# Designing a minibinder for a Roadblock/LAMTOR2 domain protein

The target was a Roadblock/LAMTOR2 domain-containing protein from *Thermofilum pendens*.

Target sequence: MSKPLVEIEELTTESVTKLLLSLGAERVAVFSEDWKLLFAHPTEEEGDSLKSIGASLSIFLDESSPWLFLRREERTVVLVKVEGAFIVVEGDIKPSDADLVVLLGRLLVE

Starting binder sequence: SVDIKVKVYDGYIEYTIYVYDEDTDTTSILIMYDPPVGKKLDENGKPDAEIIELIAEFALDYFDNN

The predicted pose of the binder on its target:
């Protein structure tokens, strides 16, 4: 058996989602620009439940601010805009992890 | 009523949004983080009045639906 390695080449939707969960994510969704569900975790219903808050927050994004982070108590929503998609991640996510969540969210699409 | 406090950190801006409900005498708090706003802050370091109005409208609607 060769030495076990952490394989970074295995960046799949599944592995990226697991990394998001390790940062506190509980619900993850990817939407098209017209807010059709493209990907959901853990279920389509739970992912689709993020549409309303994601769409409401999207008015605050622009090219220089392609993401934002909304927190109430211990619930956090992260919205990321990429070309062709909105990514919405929800959970108990620390502000200090925001950069990682944005990066991982982009990997779900790009 | 809505009151918004802005703090600028290295690499992001923190908006603390206080929503006061006079009928129940309670205050609800939202915190919004984004990278430095591409829209300019005014000479006093506060977001433009239009941005403040949008944030306030969002916050009021948020507590009506959540």
């Amino acid at each position: 058996m060769s030495k076990p390695l952490v394989e970074i080449e295995e960046l799949t939707t599944e592995s990226v989602t697991k990394l998001l969960l390790s940062l506190g994510a509980e619900r993850v969704a990817v939407f098209s620009e017209d807010w059709k569900l493209l990907f959901a975790h853990p279920t389509e219903e739970e992912g689709d439940s993020l549409k309303s808050i994601g769409a409401s927050l999207s008015i605050f994004l622009d090219e220089s601010s392609p993401w934002l982070f909304l927190r109430r108590e211990e619930r956090t929503v992260v919205l990321v805009k990429v070309e062709g998609a909105f990514i919405v991640v929800e959970g108990d996510i620390k502000p200090s992890d925001a950069d990682l969540v944005v990066l991982l969210g982009r990997l779900l699409v790009e | 009523s809505v009151d918004i406090k802005v703090k600028v950190y290295d690499g992001y801006i923190e908006y603390t949004i206080y929503v006061y409900d006079e009928d129940t005498d309670t205050t609800s708090i939202l915190i919004m983080y984004d990278p430095p706003v591409g829209k300019k802050l005014d000479e006093n370091g506060k977001p433009d009045a239009e941005i403040i109005e949008l944030i306030a409208e969002f916050a009021l609607d948020y507590f009506d639906n959540n």

All structures and outcomes described here were computed, and none was tested experimentally.

## Step 1. Tyr62 to Trp

Tyr62, in the binder's helix, lay against the target's Ile53 and Arg72. Changing it to Trp was predicted to be harmful. The variant could not be placed reliably, perhaps because the larger indole ring did not fit between these residues.

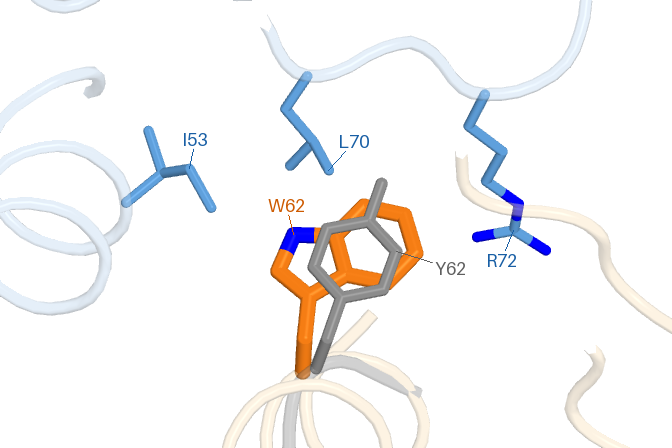
Tyr62 to Trp near Ile53, Leu70 and Arg72, with the old side chain gray, the new one orange and target residues blue. These views use one predicted model apiece and draw its polar contacts as dashes; some don't hold up in repeat predictions, and the text doesn't count them.

## Step 2. Leu30 to Tyr

On the binder's third strand, Leu30 touched the target's Arg72. Tyr here was predicted to be harmless. It reached target Leu70 as well, and the binder shifted, gaining contacts with target Trp67 and Leu68 while its Met32 and Phe58 lost others. These effects may have cancelled.

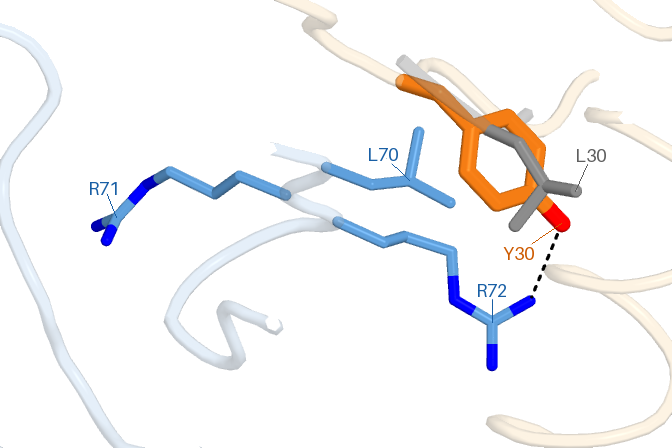
Leu30 to Tyr beside target Leu70, Arg71 and Arg72.

## Step 3. Leu30 to Ser and Met32 to Pro

Both changes fell on the third strand, where Leu30 met target Arg72 and Met32 met target Phe60 and Leu70. The pair was predicted to be very harmful, leaving the binding mode uncertain. Both remove hydrophobic surface, and proline also distorts strands, but their effects were not separated.

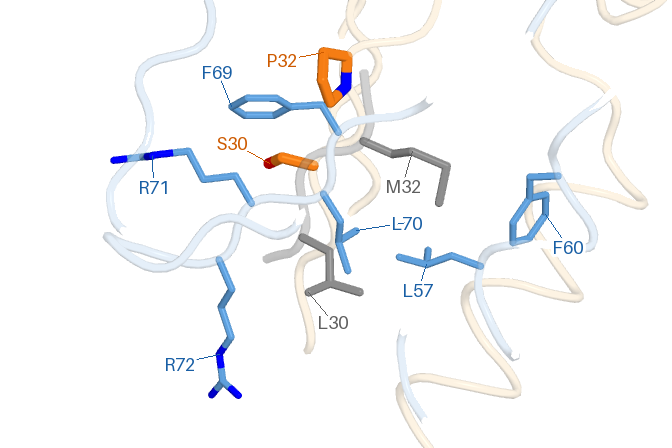
Leu30 to Ser and Met32 to Pro, overlaid on the earlier pose near target Phe60, Leu70 and Arg72.

## Step 4. Ile29 to Trp and Leu54 to Trp

The binder's Ile29, on the third strand, only grazed target Arg72, while its helical Leu54 rested on target Phe60. Great harm was predicted from the two tryptophans. No dependable complex emerged, and either bulky ring might have crowded the interface or the binder's own fold.

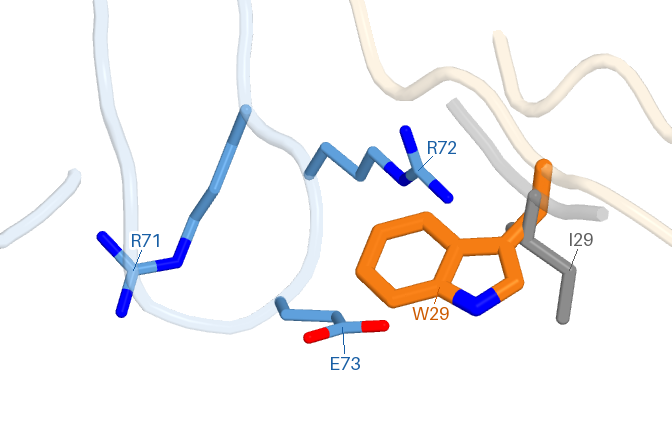
Ile29 to Trp, overlaid on the earlier pose near target Arg71, Arg72 and Glu73.

## Step 5. Leu30 to Lys

Binder Leu30, the neighbour of target Arg72, was changed to Lys. This was predicted to be very harmful, and no clear placement was found. Since the larger Tyr had been tolerated, positive charge beside the arginine was a likelier cause than size.

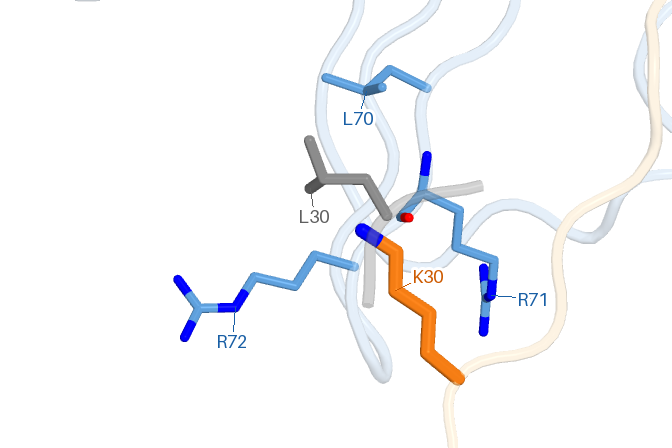
Leu30 to Lys, overlaid on the earlier pose near target Leu70, Arg71 and Arg72.

## Step 6. Val37 to Ile

Val37, in a binder loop, had no lasting contact with the target. Its change to Ile was predicted to be harmless. Ile37 touched target Phe60 and formed a backbone hydrogen bond with it, and binder Pro36 reached target Leu68. The contacts did not explain why no benefit followed.

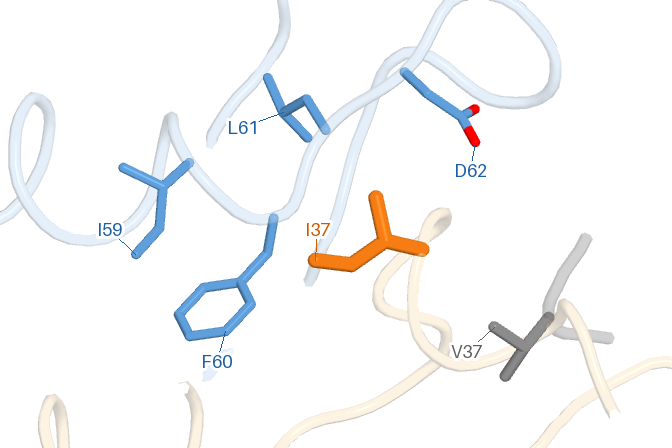
Val37 to Ile near target Phe60 and Leu61, with the old binder overlaid on the new pose.

## Step 7. Ile55 to Asp and Phe63 to Val

In the binder's helix, Ile55 contacted target Phe60 and Phe63 contacted target Arg72. Together, Asp55 and Val63 were predicted to be very harmful, and the complex became ill-defined. A carboxylate would suit an aromatic surface poorly, and valine is a weak helix former, so either could have contributed.

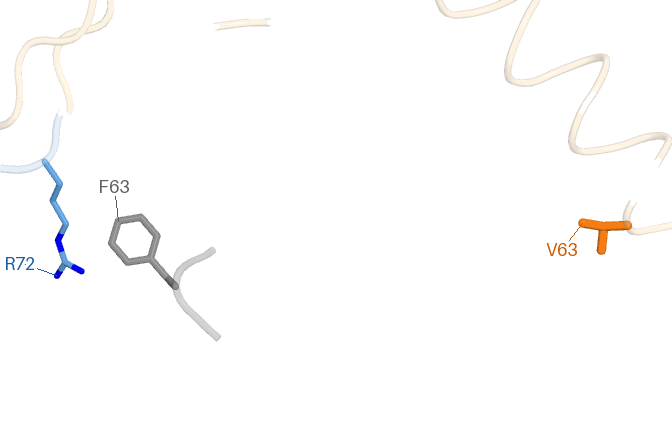
Phe63 to Val, overlaid on the earlier pose beside target Arg72.

## Step 8. Ile31 to Asp

Binder Ile31 joined the third strand to target Arg71 through backbone hydrogen bonding. Asp in its place was predicted to be very harmful. The binder had no credible position, possibly because aspartate, a poor strand former, unsettled the pairing despite the nearby positive charge.

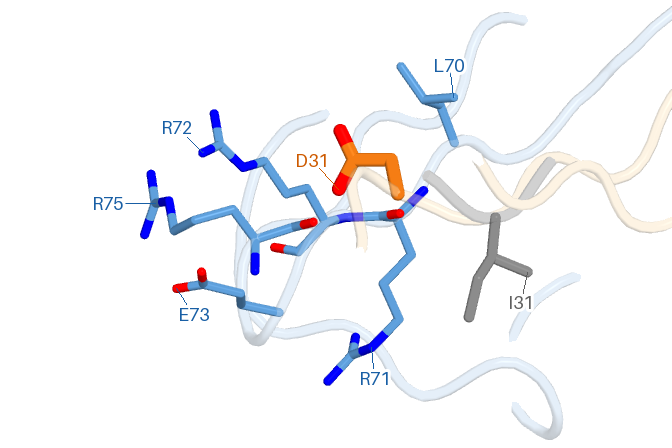
Ile31 to Asp, overlaid on the earlier pose near target Leu70, Arg71 and Arg72.

## Step 9. Pro36 to Asp and Asn66 to Val

The binder's loop residue Pro36 brushed target Ser64 and Ser65, and its terminal Asn66 brushed target Arg72. The combination was predicted to be harmless. Asp36 hydrogen-bonded with both serines but approached the target's negative Asp62, which may have offset the gain. Val66 stayed peripheral, and binder Met32 reached target Leu68.

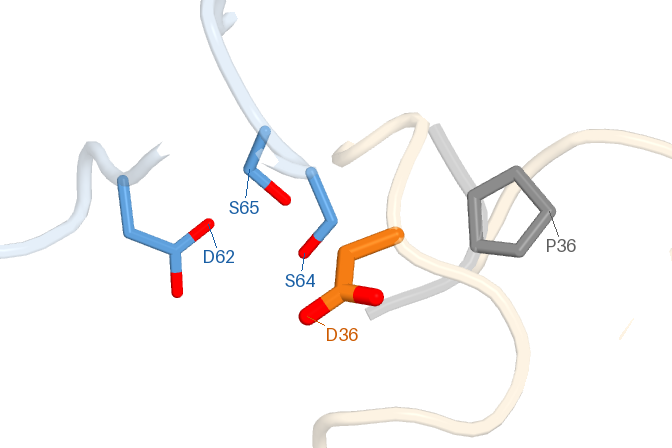
Pro36 to Asp beside target Asp62, Ser64 and Ser65.

## Step 10. Asn66 to Ser

Binder Asn66, in marginal contact with target Arg72, was changed to Ser. The prediction was again of a harmless change. Serine made equally little contact, suggesting that this terminal side chain mattered little.

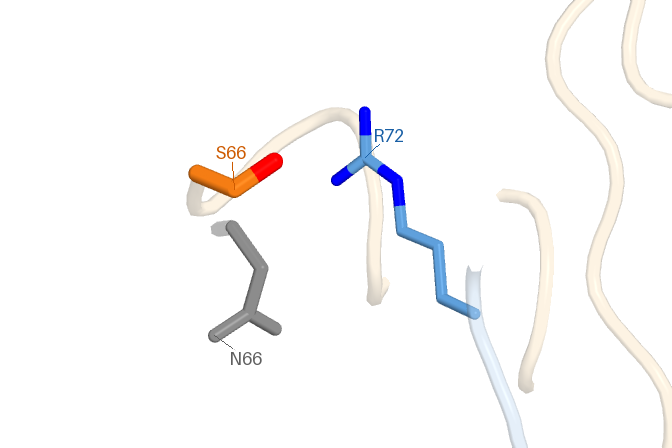
Asn66 to Ser near target Arg72.

## Step 11. Leu54 to Phe

Leu54 of the binder's helix, which lay on target Phe60, became Phe. Replacing it was predicted to be harmful, and the variant's placement was unreliable. Along with the earlier pair containing Trp54, this suggested too little room for an aromatic ring.

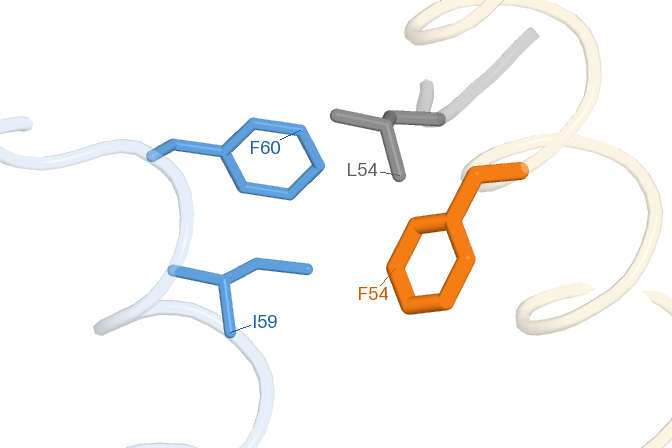
Leu54 to Phe, overlaid on the earlier pose near target Ile59 and Phe60.

## Step 12. Phe63 to Ala

Binder Phe63 leaned on target Arg72 from the end of the helix. Shortening it to Ala was predicted to be harmless. That contact nearly vanished, but binder Ser28 hydrogen-bonded to Arg72 and binder Tyr62 reached target Leu70, perhaps compensating. Loss of this ring alone was therefore unlikely to explain step 7.

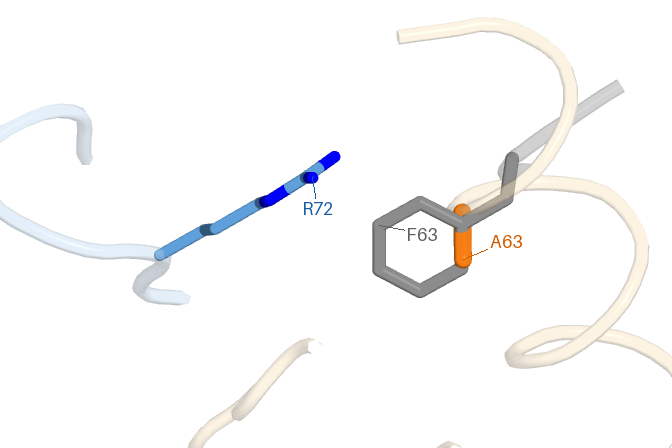
Phe63 to Ala beside target Arg72.

## Step 13. Pro35 to Glu

Pro35, in the loop after the binder's third strand, made no consistent target contact. Glu at this position was predicted to be harmful, with no well-defined complex. No lost contact accounted for this, though proline's rigidity may have shaped the loop.

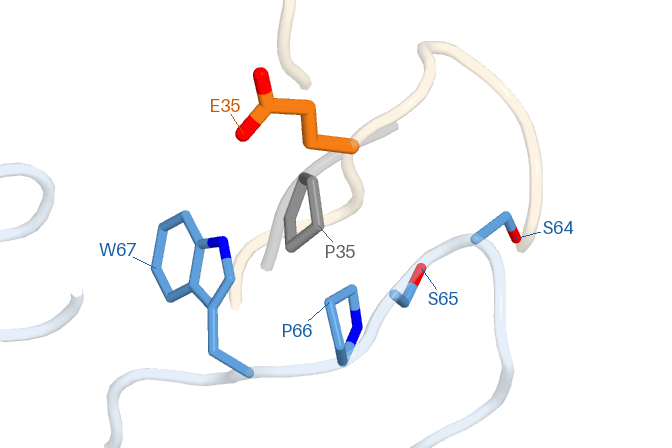
Pro35 to Glu, overlaid on the earlier pose near target Ser64, Ser65, Pro66 and Trp67.

## Step 14. Asp34 to Ala and Tyr62 to Phe

Binder Asp34, ending the third strand, skimmed target Trp67 and Leu68, while binder Tyr62 contacted target Ile53 and Arg72. The pair was predicted to be helpful and entered the working design, until then the starting sequence.

Ala34 remained marginal, and Phe62 kept Ile53 but left Arg72. Binder Met32 reached target Leu68, binder Val37 met target Ser64, and binder Lys40 hydrogen-bonded to the backbone of target Phe60. Removing a charge and a hydroxyl near hydrophobic residues may have eased burial, but neither change could be credited alone.

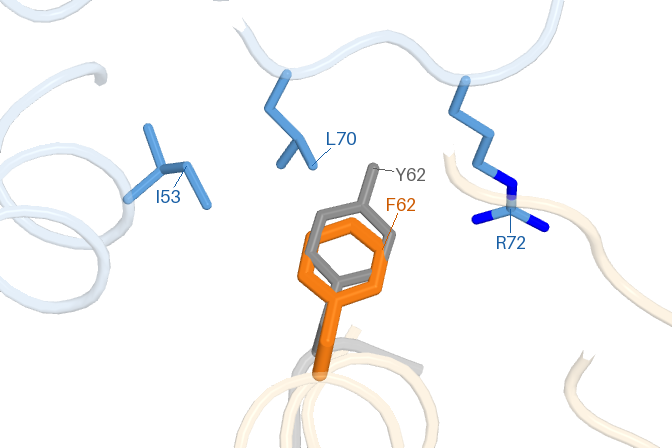
Tyr62 to Phe near target Ile53, Leu70 and Arg72.

## Step 15. Lys40 to Tyr

In the working design, the binder's loop residue Lys40 hydrogen-bonded to target Ser65 and the backbone of target Phe60. Tyr was predicted to be helpful here and was carried forward.

It kept the bond to Phe60 and lay against Ser65. Binder Lys39 also engaged Phe60, although binder Met32 lost that residue and binder Val37 lost target Ser64. Tyrosine probably suited the site by combining hydrogen bonding with a broad contact surface.

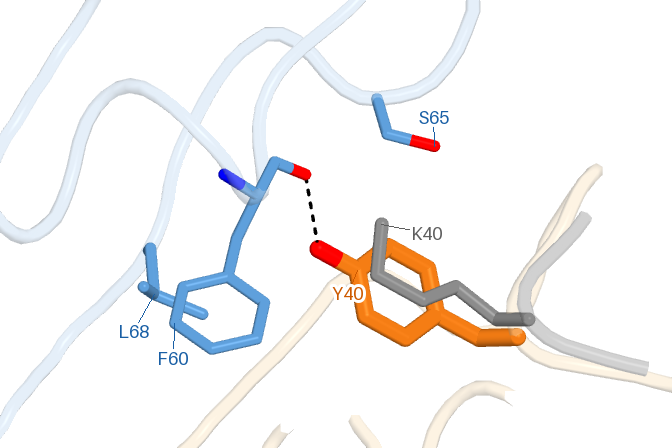
Lys40 to Tyr among target Phe60, Ser65 and Leu68.

## Step 16. Ile51 to Lys

Ile51, in the binder's helix, had no persistent contact with the target. The change to Lys was predicted to be very helpful and was retained.

Lys51 lay against target Phe60. Binder Tyr33 gained target Trp67 and Ala98, and binder Lys39 replaced Tyr40 against target Ser65, while binder Leu30 and Phe58 lost target Leu70. Lysine's long chain may have reached the ring while keeping its charge solvated, although the wider rearrangement could also have contributed.

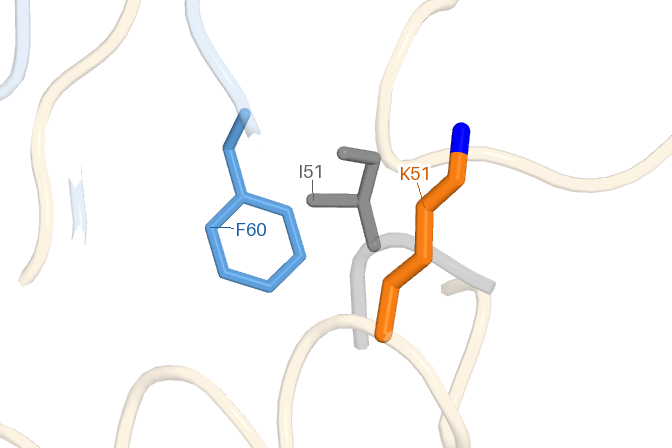
Ile51 to Lys beside target Phe60, with the old binder overlaid on the new pose.

## The resulting design

The best design combined Ala34, Tyr40, Lys51 and Phe62. It was predicted to be far better than the start, and its interface was modelled with confidence.

Final binder sequence: SVDIKVKVYDGYIEYTIYVYDEDTDTTSILIMYAPPVGKYLDENGKPDAEKIELIAEFALDFFDNN

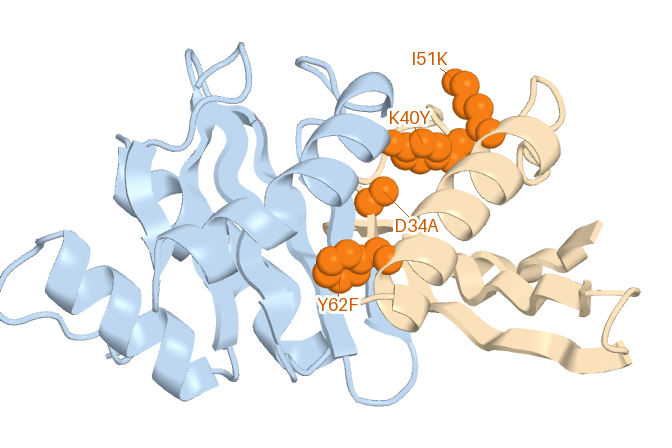
The final complex, with the target pale blue, the binder pale orange and the changed side chains as orange spheres.

## What the predictions favored

The predictions favored a binder strand paired with target Phe69 and Arg71 through the backbones of Tyr33 and Ile31. On this strand, Met32 covered target Leu68 and Leu70, and Tyr33 met target Trp67, Pro95 and Ala98. Position 30, beside target Arg72, accepted Leu or Tyr.

Target Phe60 was a hub, surrounded by hydrophobic Leu54, Ile55 and Phe58 and long-chained Lys51 from the binder's helix. From the binder's loop, Lys39 and Tyr40 hydrogen-bonded to its backbone, and Lys39 formed a salt bridge with target Asp62. Farther along the helix, Phe62 sat against target Leu50, Ile53 and Val77, and Asp64 paired with target Arg72. Binder positions 63 and 66 tolerated smaller residues in the starting design, though both made more contact in the final one.

The predictions disfavored Lys30, Asp31, Glu35, Phe54 and Trp62 in the binder, and the pairs Ser30 with Pro32, Trp29 with Trp54, and Asp55 with Val63. Overall, they suggested preserving the strand and the loop proline at 35, and avoiding extra bulk at 54 and 62 or positive charge beside target Arg72.